How does a small protein grip a surface crowded with charge? That was the problem posed by this site on a MoaD/ThiS family protein from the TACK group. A helix bearing glutamate, lysine and arginine lay beside a strand that mixed acidic and hydrophobic residues. Charged groups are comfortable in water, so a binder that covers them has to offer something in return.

The target sequence was: MAIFISSISTRIDPDLRVKVRFVGFLARKIGSELVIEVKDGTTFSEAVFEISRKYGFGPIDLERGSHPDYLIVPLNGRSQHPNVKLKEGDEISFLPPVAGG

The starting binder, a nanobody of 116 residues, was: EVQLQASGGGLVQAGGSLRLSCAASRSIADMWEAGWYRQAPGKQRELVASIFESGIKIYPDSVKGRFAISRDNAENTVYLQMNSLKPEDTAVYYCNTRLSPYTEFWGQGTQVTVSS

Folding the sequences together gives this model.
């Protein structure tokens, strides 16, 4: 949509909408789902770290698979490089650490 | 210390709209996050919308597409535009601002009542 900045009131901006899911005990504290709105060009890591700062959880490694001490945060179900640009309709999931050995 | 004043609540019919304002006693340009929360009787306070310094905004699924948070740093004010209101949106709405995970300030609430 072409944006005319001089428009009044509740005009929809061209922000991207990204779904955020929380699993397990994270869902009980925060809720199972949030929607975030980000500007075009926002990276995966930028969004993840703002959310983690808000709720005070970590540690997080975006490129690592399962780990007993780290939250796992796939983008669209996969490990992704932190610098990947987010797109409309993307989904970020926060999974609790996997107990293991 | 930051003092916050929430206003704009009232009685509105289902399907209607309201715009809440949260005026801060000093500059909010340095705040890393500002937000709106609500509490209905007998329920815990819940997030309605947040906006970060970066411009990233967060909404719970219950209000997505209906509510929009914004801020005006020049007026030291955070807004919540609420559209398509439902009776279940009835609550006292509170605003807050945060300097860090450990430093935050809350305003007094403003009542929103949505009649069916």

All structures and binding outcomes here were computed, and none was measured. Residues are numbered sequentially along each chain, without an antibody numbering scheme.

In the starting model, the binder surrounded Lys54 of the target helix. Its Glu33 made a salt bridge to that lysine, its Tyr37 and Ser50 made hydrogen bonds, and its Trp32, Leu47 and Phe52 lay against it. Meanwhile, the binder's CDR2 paired with the target strand, backbone to backbone. Each trial was compared with the working design, meaning the best one up to that point.

The first trial examined S54D/Y102T, and predicted binding was greatly diminished. The binder's Ser54, in CDR2, had hydrogen-bonded to target Glu50, while its Tyr102, in CDR3, had no lasting contact. The variant could not be placed reliably on the target. An aspartate beside a glutamate could well be repelled, but the two mutations were not separated.

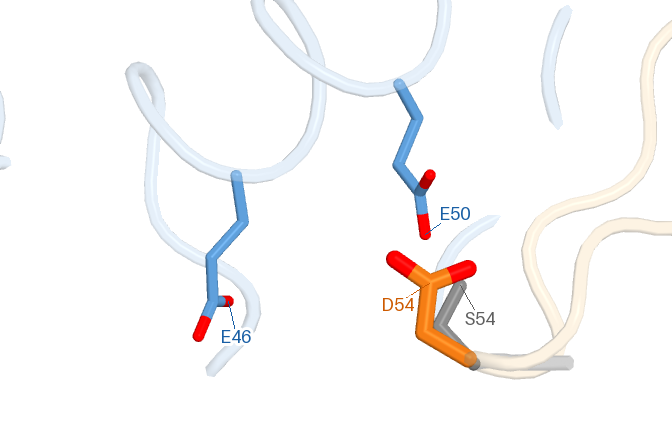
S54D overlaid on the earlier design's pose, with the old side chain in gray, the new one in orange, and target Glu46 and Glu50 in blue. These views use one predicted model apiece and draw its polar contacts as dashes; a bond that most other predictions lack is treated as absent in the text.

The outcome of I56A/K57I was a strongly destabilized complex in the model. In CDR2, binder Ile56 had rested against target Val38 and Glu50, and binder Lys57 had made a salt bridge to target Asp15 and a backbone hydrogen bond to target Glu37. No convincing arrangement emerged afterwards. Alanine offers less nonpolar surface and isoleucine has no charge, so either loss might have mattered.

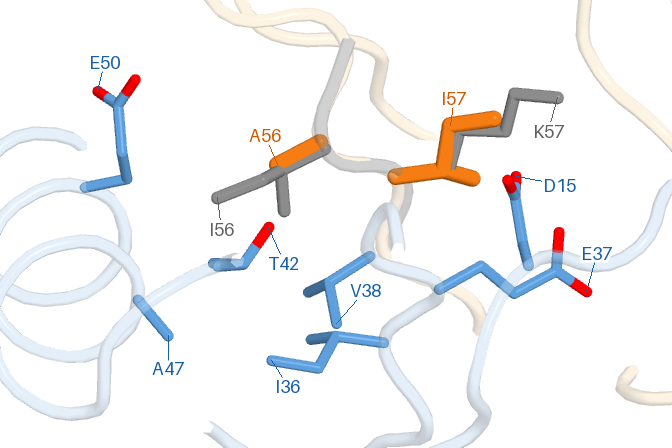
I56A/K57I laid onto the earlier pose, near target Asp15, Glu37, Val38 and Glu50.

After I56W, computed binding to the target was sharply reduced. Where the binder's isoleucine had fitted between target Val38 on the strand and Glu50 on the helix, tryptophan left the binding geometry uncertain. The likely reading was that an indole ring was too bulky for that space, however hydrophobic it might be.

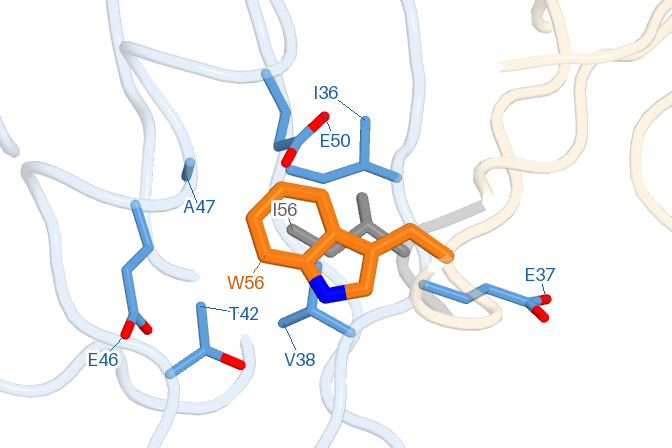
I56W among target residues including Val38, Thr42, Ala47 and Glu50.

With E33S/Y59I, predicted binding went down steeply. Binder Glu33, in CDR1, had paired with target Lys54, and binder Tyr59, in CDR2, had bonded to the backbone of target Val35 while leaning on target Glu37. The variant had no dependable placement. Serine cannot form a salt bridge and isoleucine lacks a flat ring, so both sides of the interface may have suffered.

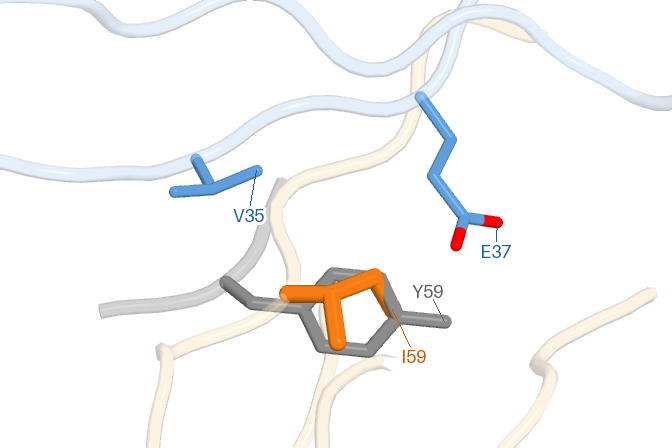
Y59I beside target Val35 and Glu37.

Incorporating R98K was not expected to alter affinity appreciably. The binder's CDR3 arginine had only grazed target Lys54, and lysine did the same. Exchanging one long cation for another at the margin apparently mattered little, and the starting sequence remained the working design.

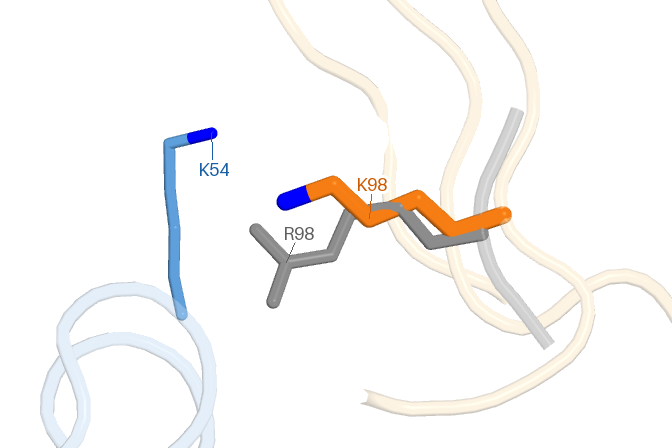
R98K with target Lys54.

The E33Q/Y59F variant was predicted to lose affinity. Binder Gln33 still reached target Lys54, but a hydrogen bond replaced the salt bridge and the packing. Binder Phe59 preserved the tyrosine's contacts with target Val35 and Glu37, and binder Lys57 gained packing against that glutamate. Suspicion therefore fell on the missing negative charge, although neither mutation was tested alone.

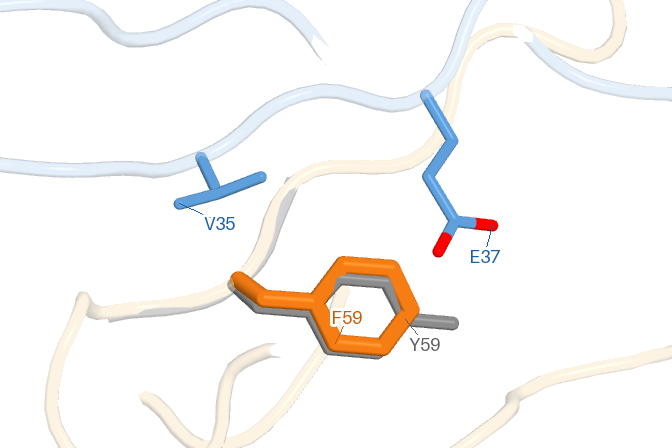
Y59F next to target Val35 and Glu37.

Next came S54K, which diminished modelled binding. The binder's serine had hydrogen-bonded to target Glu50, and one might imagine a lysine turning that into a salt bridge. Instead, the new side chain lost the bond and merely brushed target Lys39. It was probably too long to bring its charge to where the small hydroxyl had been.

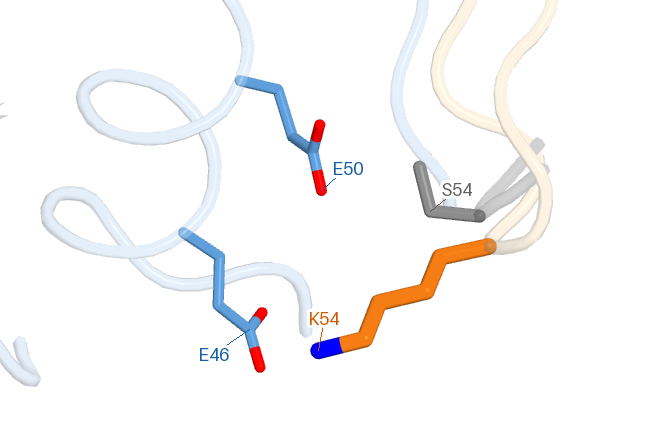
S54K with target Glu46 and Glu50.

The computed effect of I56F/I58R was to destabilize the complex severely. These two CDR2 isoleucines had covered the target's Val38 and Glu50, and its Leu34 and Ile36, respectively. Their replacements gave no trustworthy structure of the complex. A larger ring may have crowded the first patch, and arginine may have put a charge against the nonpolar second one.

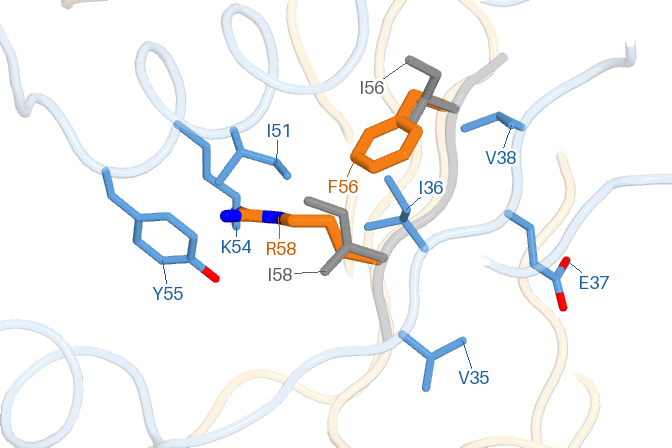
I56F/I58R superimposed on the earlier pose, with target residues including Ile36, Val38, Ile51 and Tyr55.

Binding after W32M/Y59I was reduced, according to the prediction. Binder Trp32, in CDR1, had spanned target Arg53 and Lys54, whereas methionine reached only the arginine. Binder Ile59 retained the contacts with target Val35 and Glu37. Elsewhere, binder Ile56 gained contact with target Ala47, but binder Ser50 lost its bond to target Lys54 and binder Ile58 came away from target Ile36. This suggested a shift in seating that could not be assigned to either mutation.

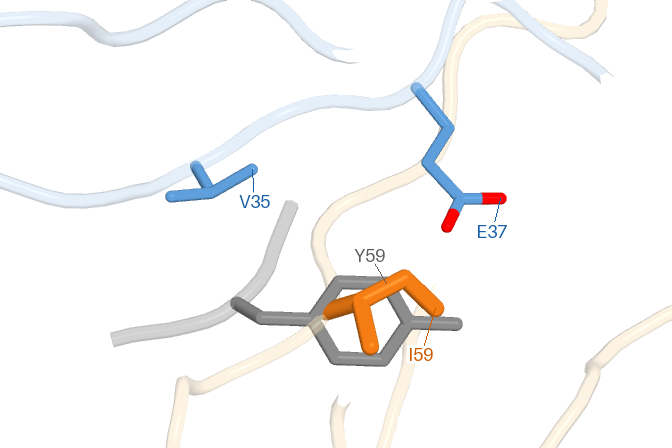
Y59I alongside Val35 and Glu37 of the target.

For S54N/Y59D, expected binding fell a long way. The binder's serine had engaged target Glu50 and its tyrosine target Val35 and Glu37, but the variant's position was too uncertain to read new contacts. Bringing an aspartate close to target Glu37 offered one plausible explanation, through repulsion between the carboxylates.

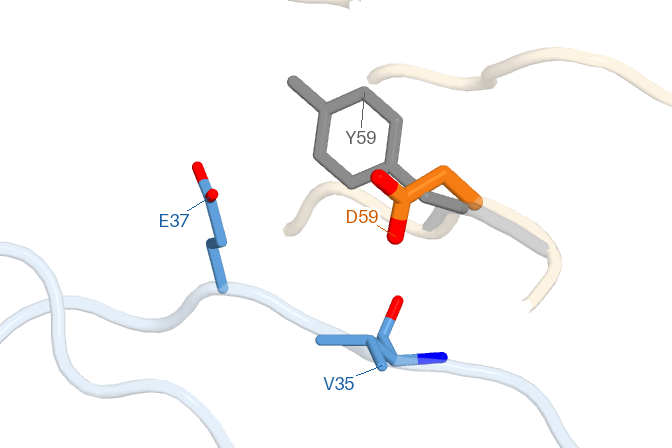
Y59D mapped onto the earlier pose, beside target Val35 and Glu37.

Incorporating S54N alone left predicted affinity about the same. The binder's asparagine kept the hydrogen bond to target Glu50 and also lay against it, while binder Lys57 added packing with target Glu37. The mutation was not carried forward, but it showed that another small neutral donor could serve here, and it implicated Y59D in the preceding loss.

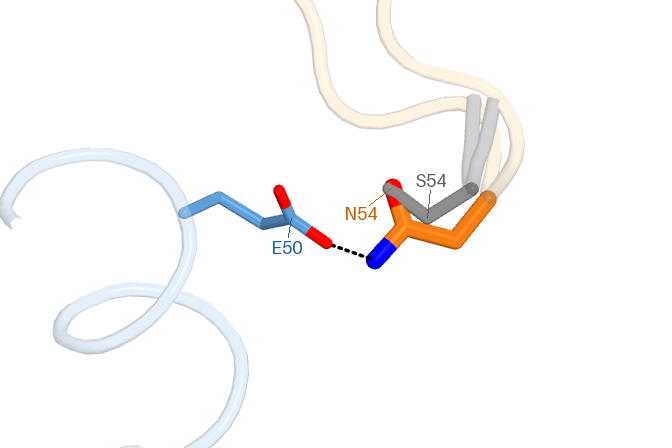
S54N with target Glu50.

The Y59Q variant lost affinity in the model. Binder Gln59 maintained the backbone bond to target Val35 but no longer covered target Glu37. The binder also lost the bond from its Ser50 to target Lys54 and the contact of its Lys64 with target Val35. Backbone pairing was seemingly only part of this position's job, with the ring helping to seat the binder.

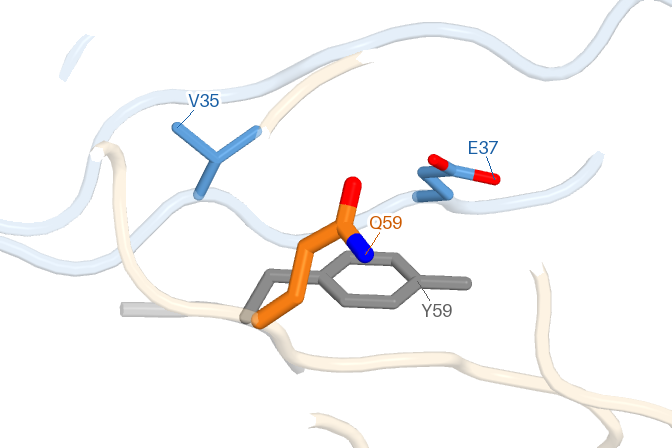
Y59Q near target Val35 and Glu37.

The next trial examined S100T, and predicted binding was enhanced. Neither serine nor threonine at this CDR3 position held a steady contact with the target. However, the neighbouring binder Pro101 now rested on target Arg53, and binder Trp32 gained a hydrogen bond to target Glu50. Threonine's branched side chain restricts the backbone, so it may have acted indirectly by shaping the loop. S100T became part of the working design.

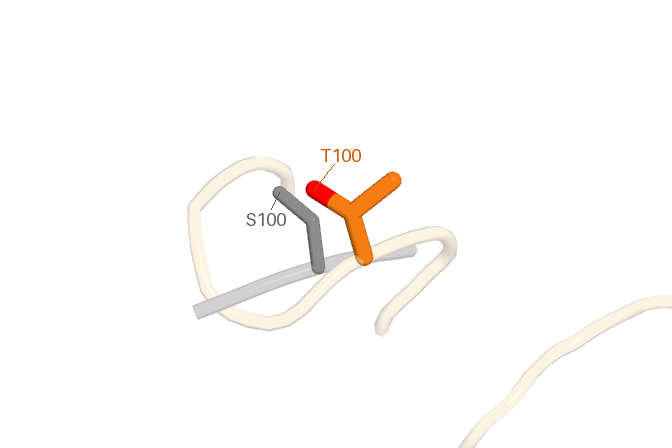
S100T, with no target residue close enough to be drawn.

The modelled outcome of A29S was an essentially unchanged complex. This CDR1 position of the binder had no persistent contact with the target before or after, so the added hydroxyl presumably had nothing to contribute. The working design kept its alanine.

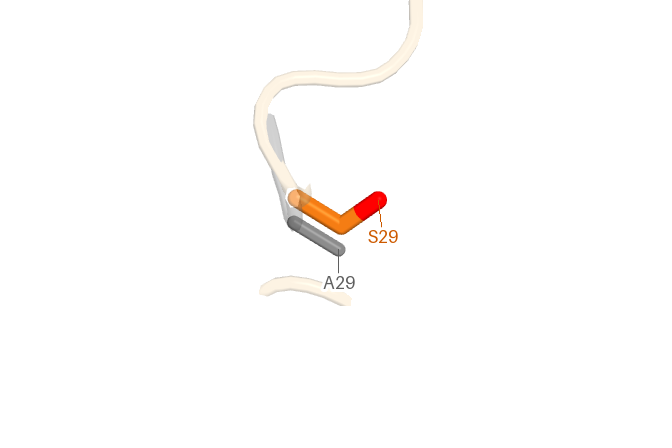
A29S, with no target residue within drawing range.

After E33D, binding was predicted to be greatly reduced. The binder's aspartate still formed a salt bridge with target Lys54, but neither it nor binder Leu47 packed against that lysine any longer. The recently gained contacts, binder Trp32 to target Glu50 and binder Pro101 to target Arg53, also disappeared. With one methylene fewer, the acid perhaps reached its partner only by disturbing the surrounding fit. Charge alone was apparently insufficient.

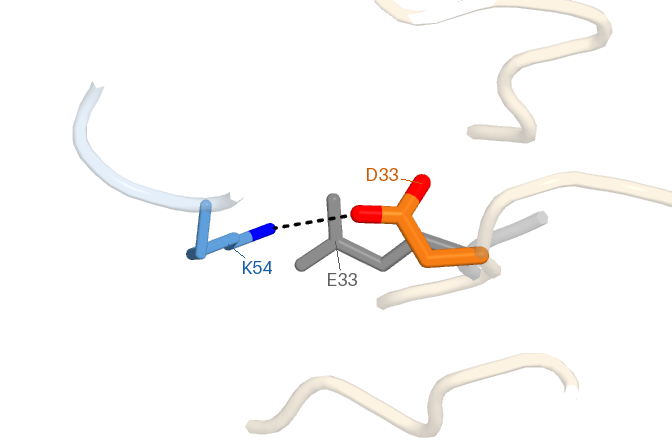
E33D with target Lys54.

With K57R/I58Y, computed binding dropped sharply. Binder Lys57 had engaged target Asp15 and the backbone of target Glu37, and binder Ile58 by now touched target Lys54 as well as Leu34 and Ile36. The variant found no well-defined position. Since arginine preserves the charge, crowding by tyrosine seemed the likelier cause, though the pair could not establish that.

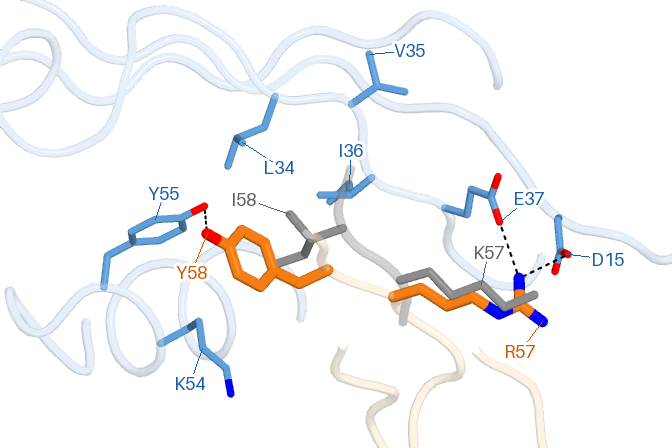
K57R/I58Y among target residues including Asp15, Leu34, Ile36 and Lys54.

Incorporating S54T/G55N was expected to reduce affinity. In CDR2, binder Thr54 retained the hydrogen bond to target Glu50, and binder Asn55, like the glycine before it, only skimmed target Glu37. Farther away, binder Pro101 lost contact with target Arg53. The local contacts did not explain the result, although replacing a flexible glycine or adding a branch can strain a turn.

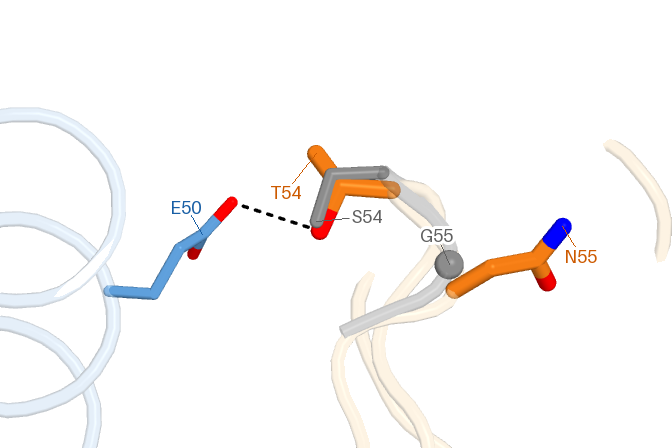
S54T/G55N with target Glu50.

The E53R/I58V variant was predicted to gain affinity. Binder position 53, in CDR2, made no sustained contact as either glutamate or arginine. Binder Val58 still lay against target Leu34 and Ile36 but no longer touched target Lys54, and binder Ser50 lost its hydrogen bond to that lysine. These contacts did not account for a gain. Valine may have eased crowding, or the charge reversal may have suited the target's acidic residues at a distance. Both mutations entered the working design.

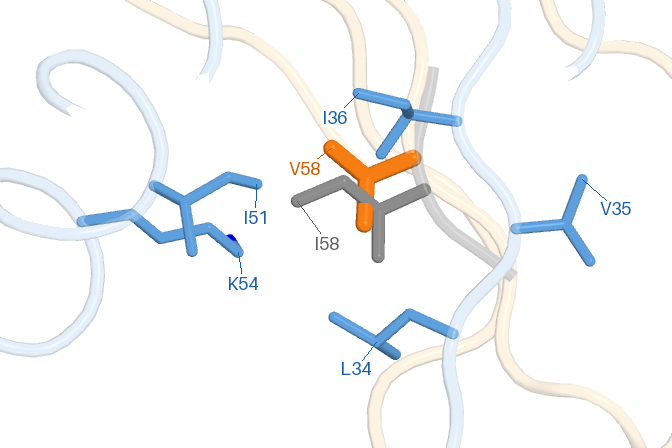
I58V with target Leu34, Val35, Ile36, Ile51 and Lys54.

Then W32K/Y59F was examined, and it diminished computed binding. Binder Trp32 had hydrogen-bonded to target Glu50 and covered target Arg53 and Lys54, whereas lysine scarcely reached the arginine. Binder Ser54 also lost its bond to target Glu50, while binder Phe59 again kept the contacts with target Val35 and Glu37. Trading a broad ring for a cation beside two other cations was the probable cost, though it was not isolated. Neither mutation was kept.

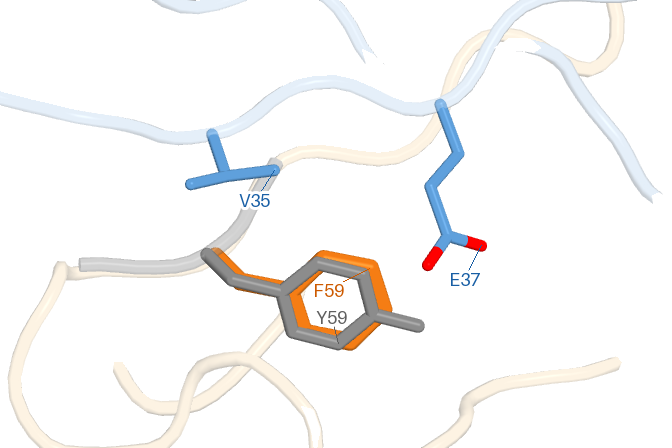
Y59F with Val35 and Glu37 of the target.

The best design overall therefore carried E53R/I58V/S100T. It was predicted to bind far better than the starting nanobody, with moderate confidence in its modelled interface.

Its sequence was: EVQLQASGGGLVQAGGSLRLSCAASRSIADMWEAGWYRQAPGKQRELVASIFRSGIKVYPDSVKGRFAISRDNAENTVYLQMNSLKPEDTAVYYCNTRLTPYTEFWGQGTQVTVSS

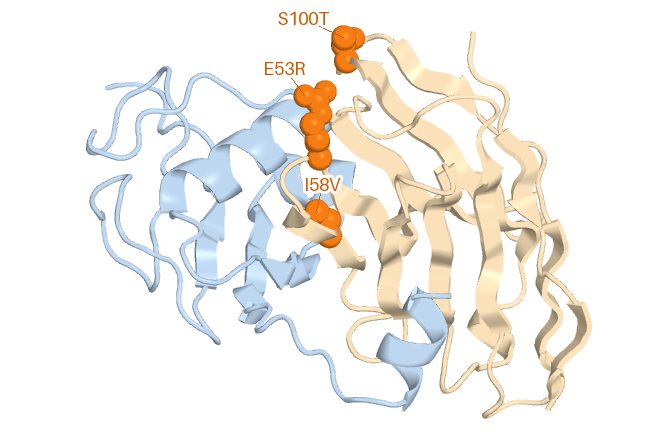
The whole final complex, with the target in pale blue, the binder in pale orange, and the E53R/I58V/S100T side chains as orange spheres.

So what did this target want from a binder? On the helix, the predictions favored enclosing target Lys54. In the final model, binder Glu33 supplied both charge and reach, binder Trp32 and Phe52 supplied aromatic surfaces, binder Tyr37 made a hydrogen bond, and binder Arg98 bonded to the lysine's backbone. Facing target Glu50, they favored a small neutral donor, serine or asparagine, at binder position 54.

Along the strand, they favored backbone pairing from binder positions 57 and 59 to target Glu37 and Val35, with a lysine at 57 to meet target Asp15 and a tyrosine at 59 to cover target Glu37. Binder positions 56 and 58 did best with compact branched side chains, isoleucine and valine. Outside the direct contacts, threonine was favored at binder position 100, while arginine at 53 was supported only together with valine at 58.

The predictions argued against shortening the binder's acid at 33, or placing lysine at 54, tryptophan at 56 or glutamine at 59. Less directly, the paired mutations warned against removing the binder's charge at 33 or its ring at 32, enlarging its residue 58, or setting new acids opposite target Glu50 and Glu37. On this charged surface, a complementary charge appeared to pay only when the side chain also had the length and shape to fit.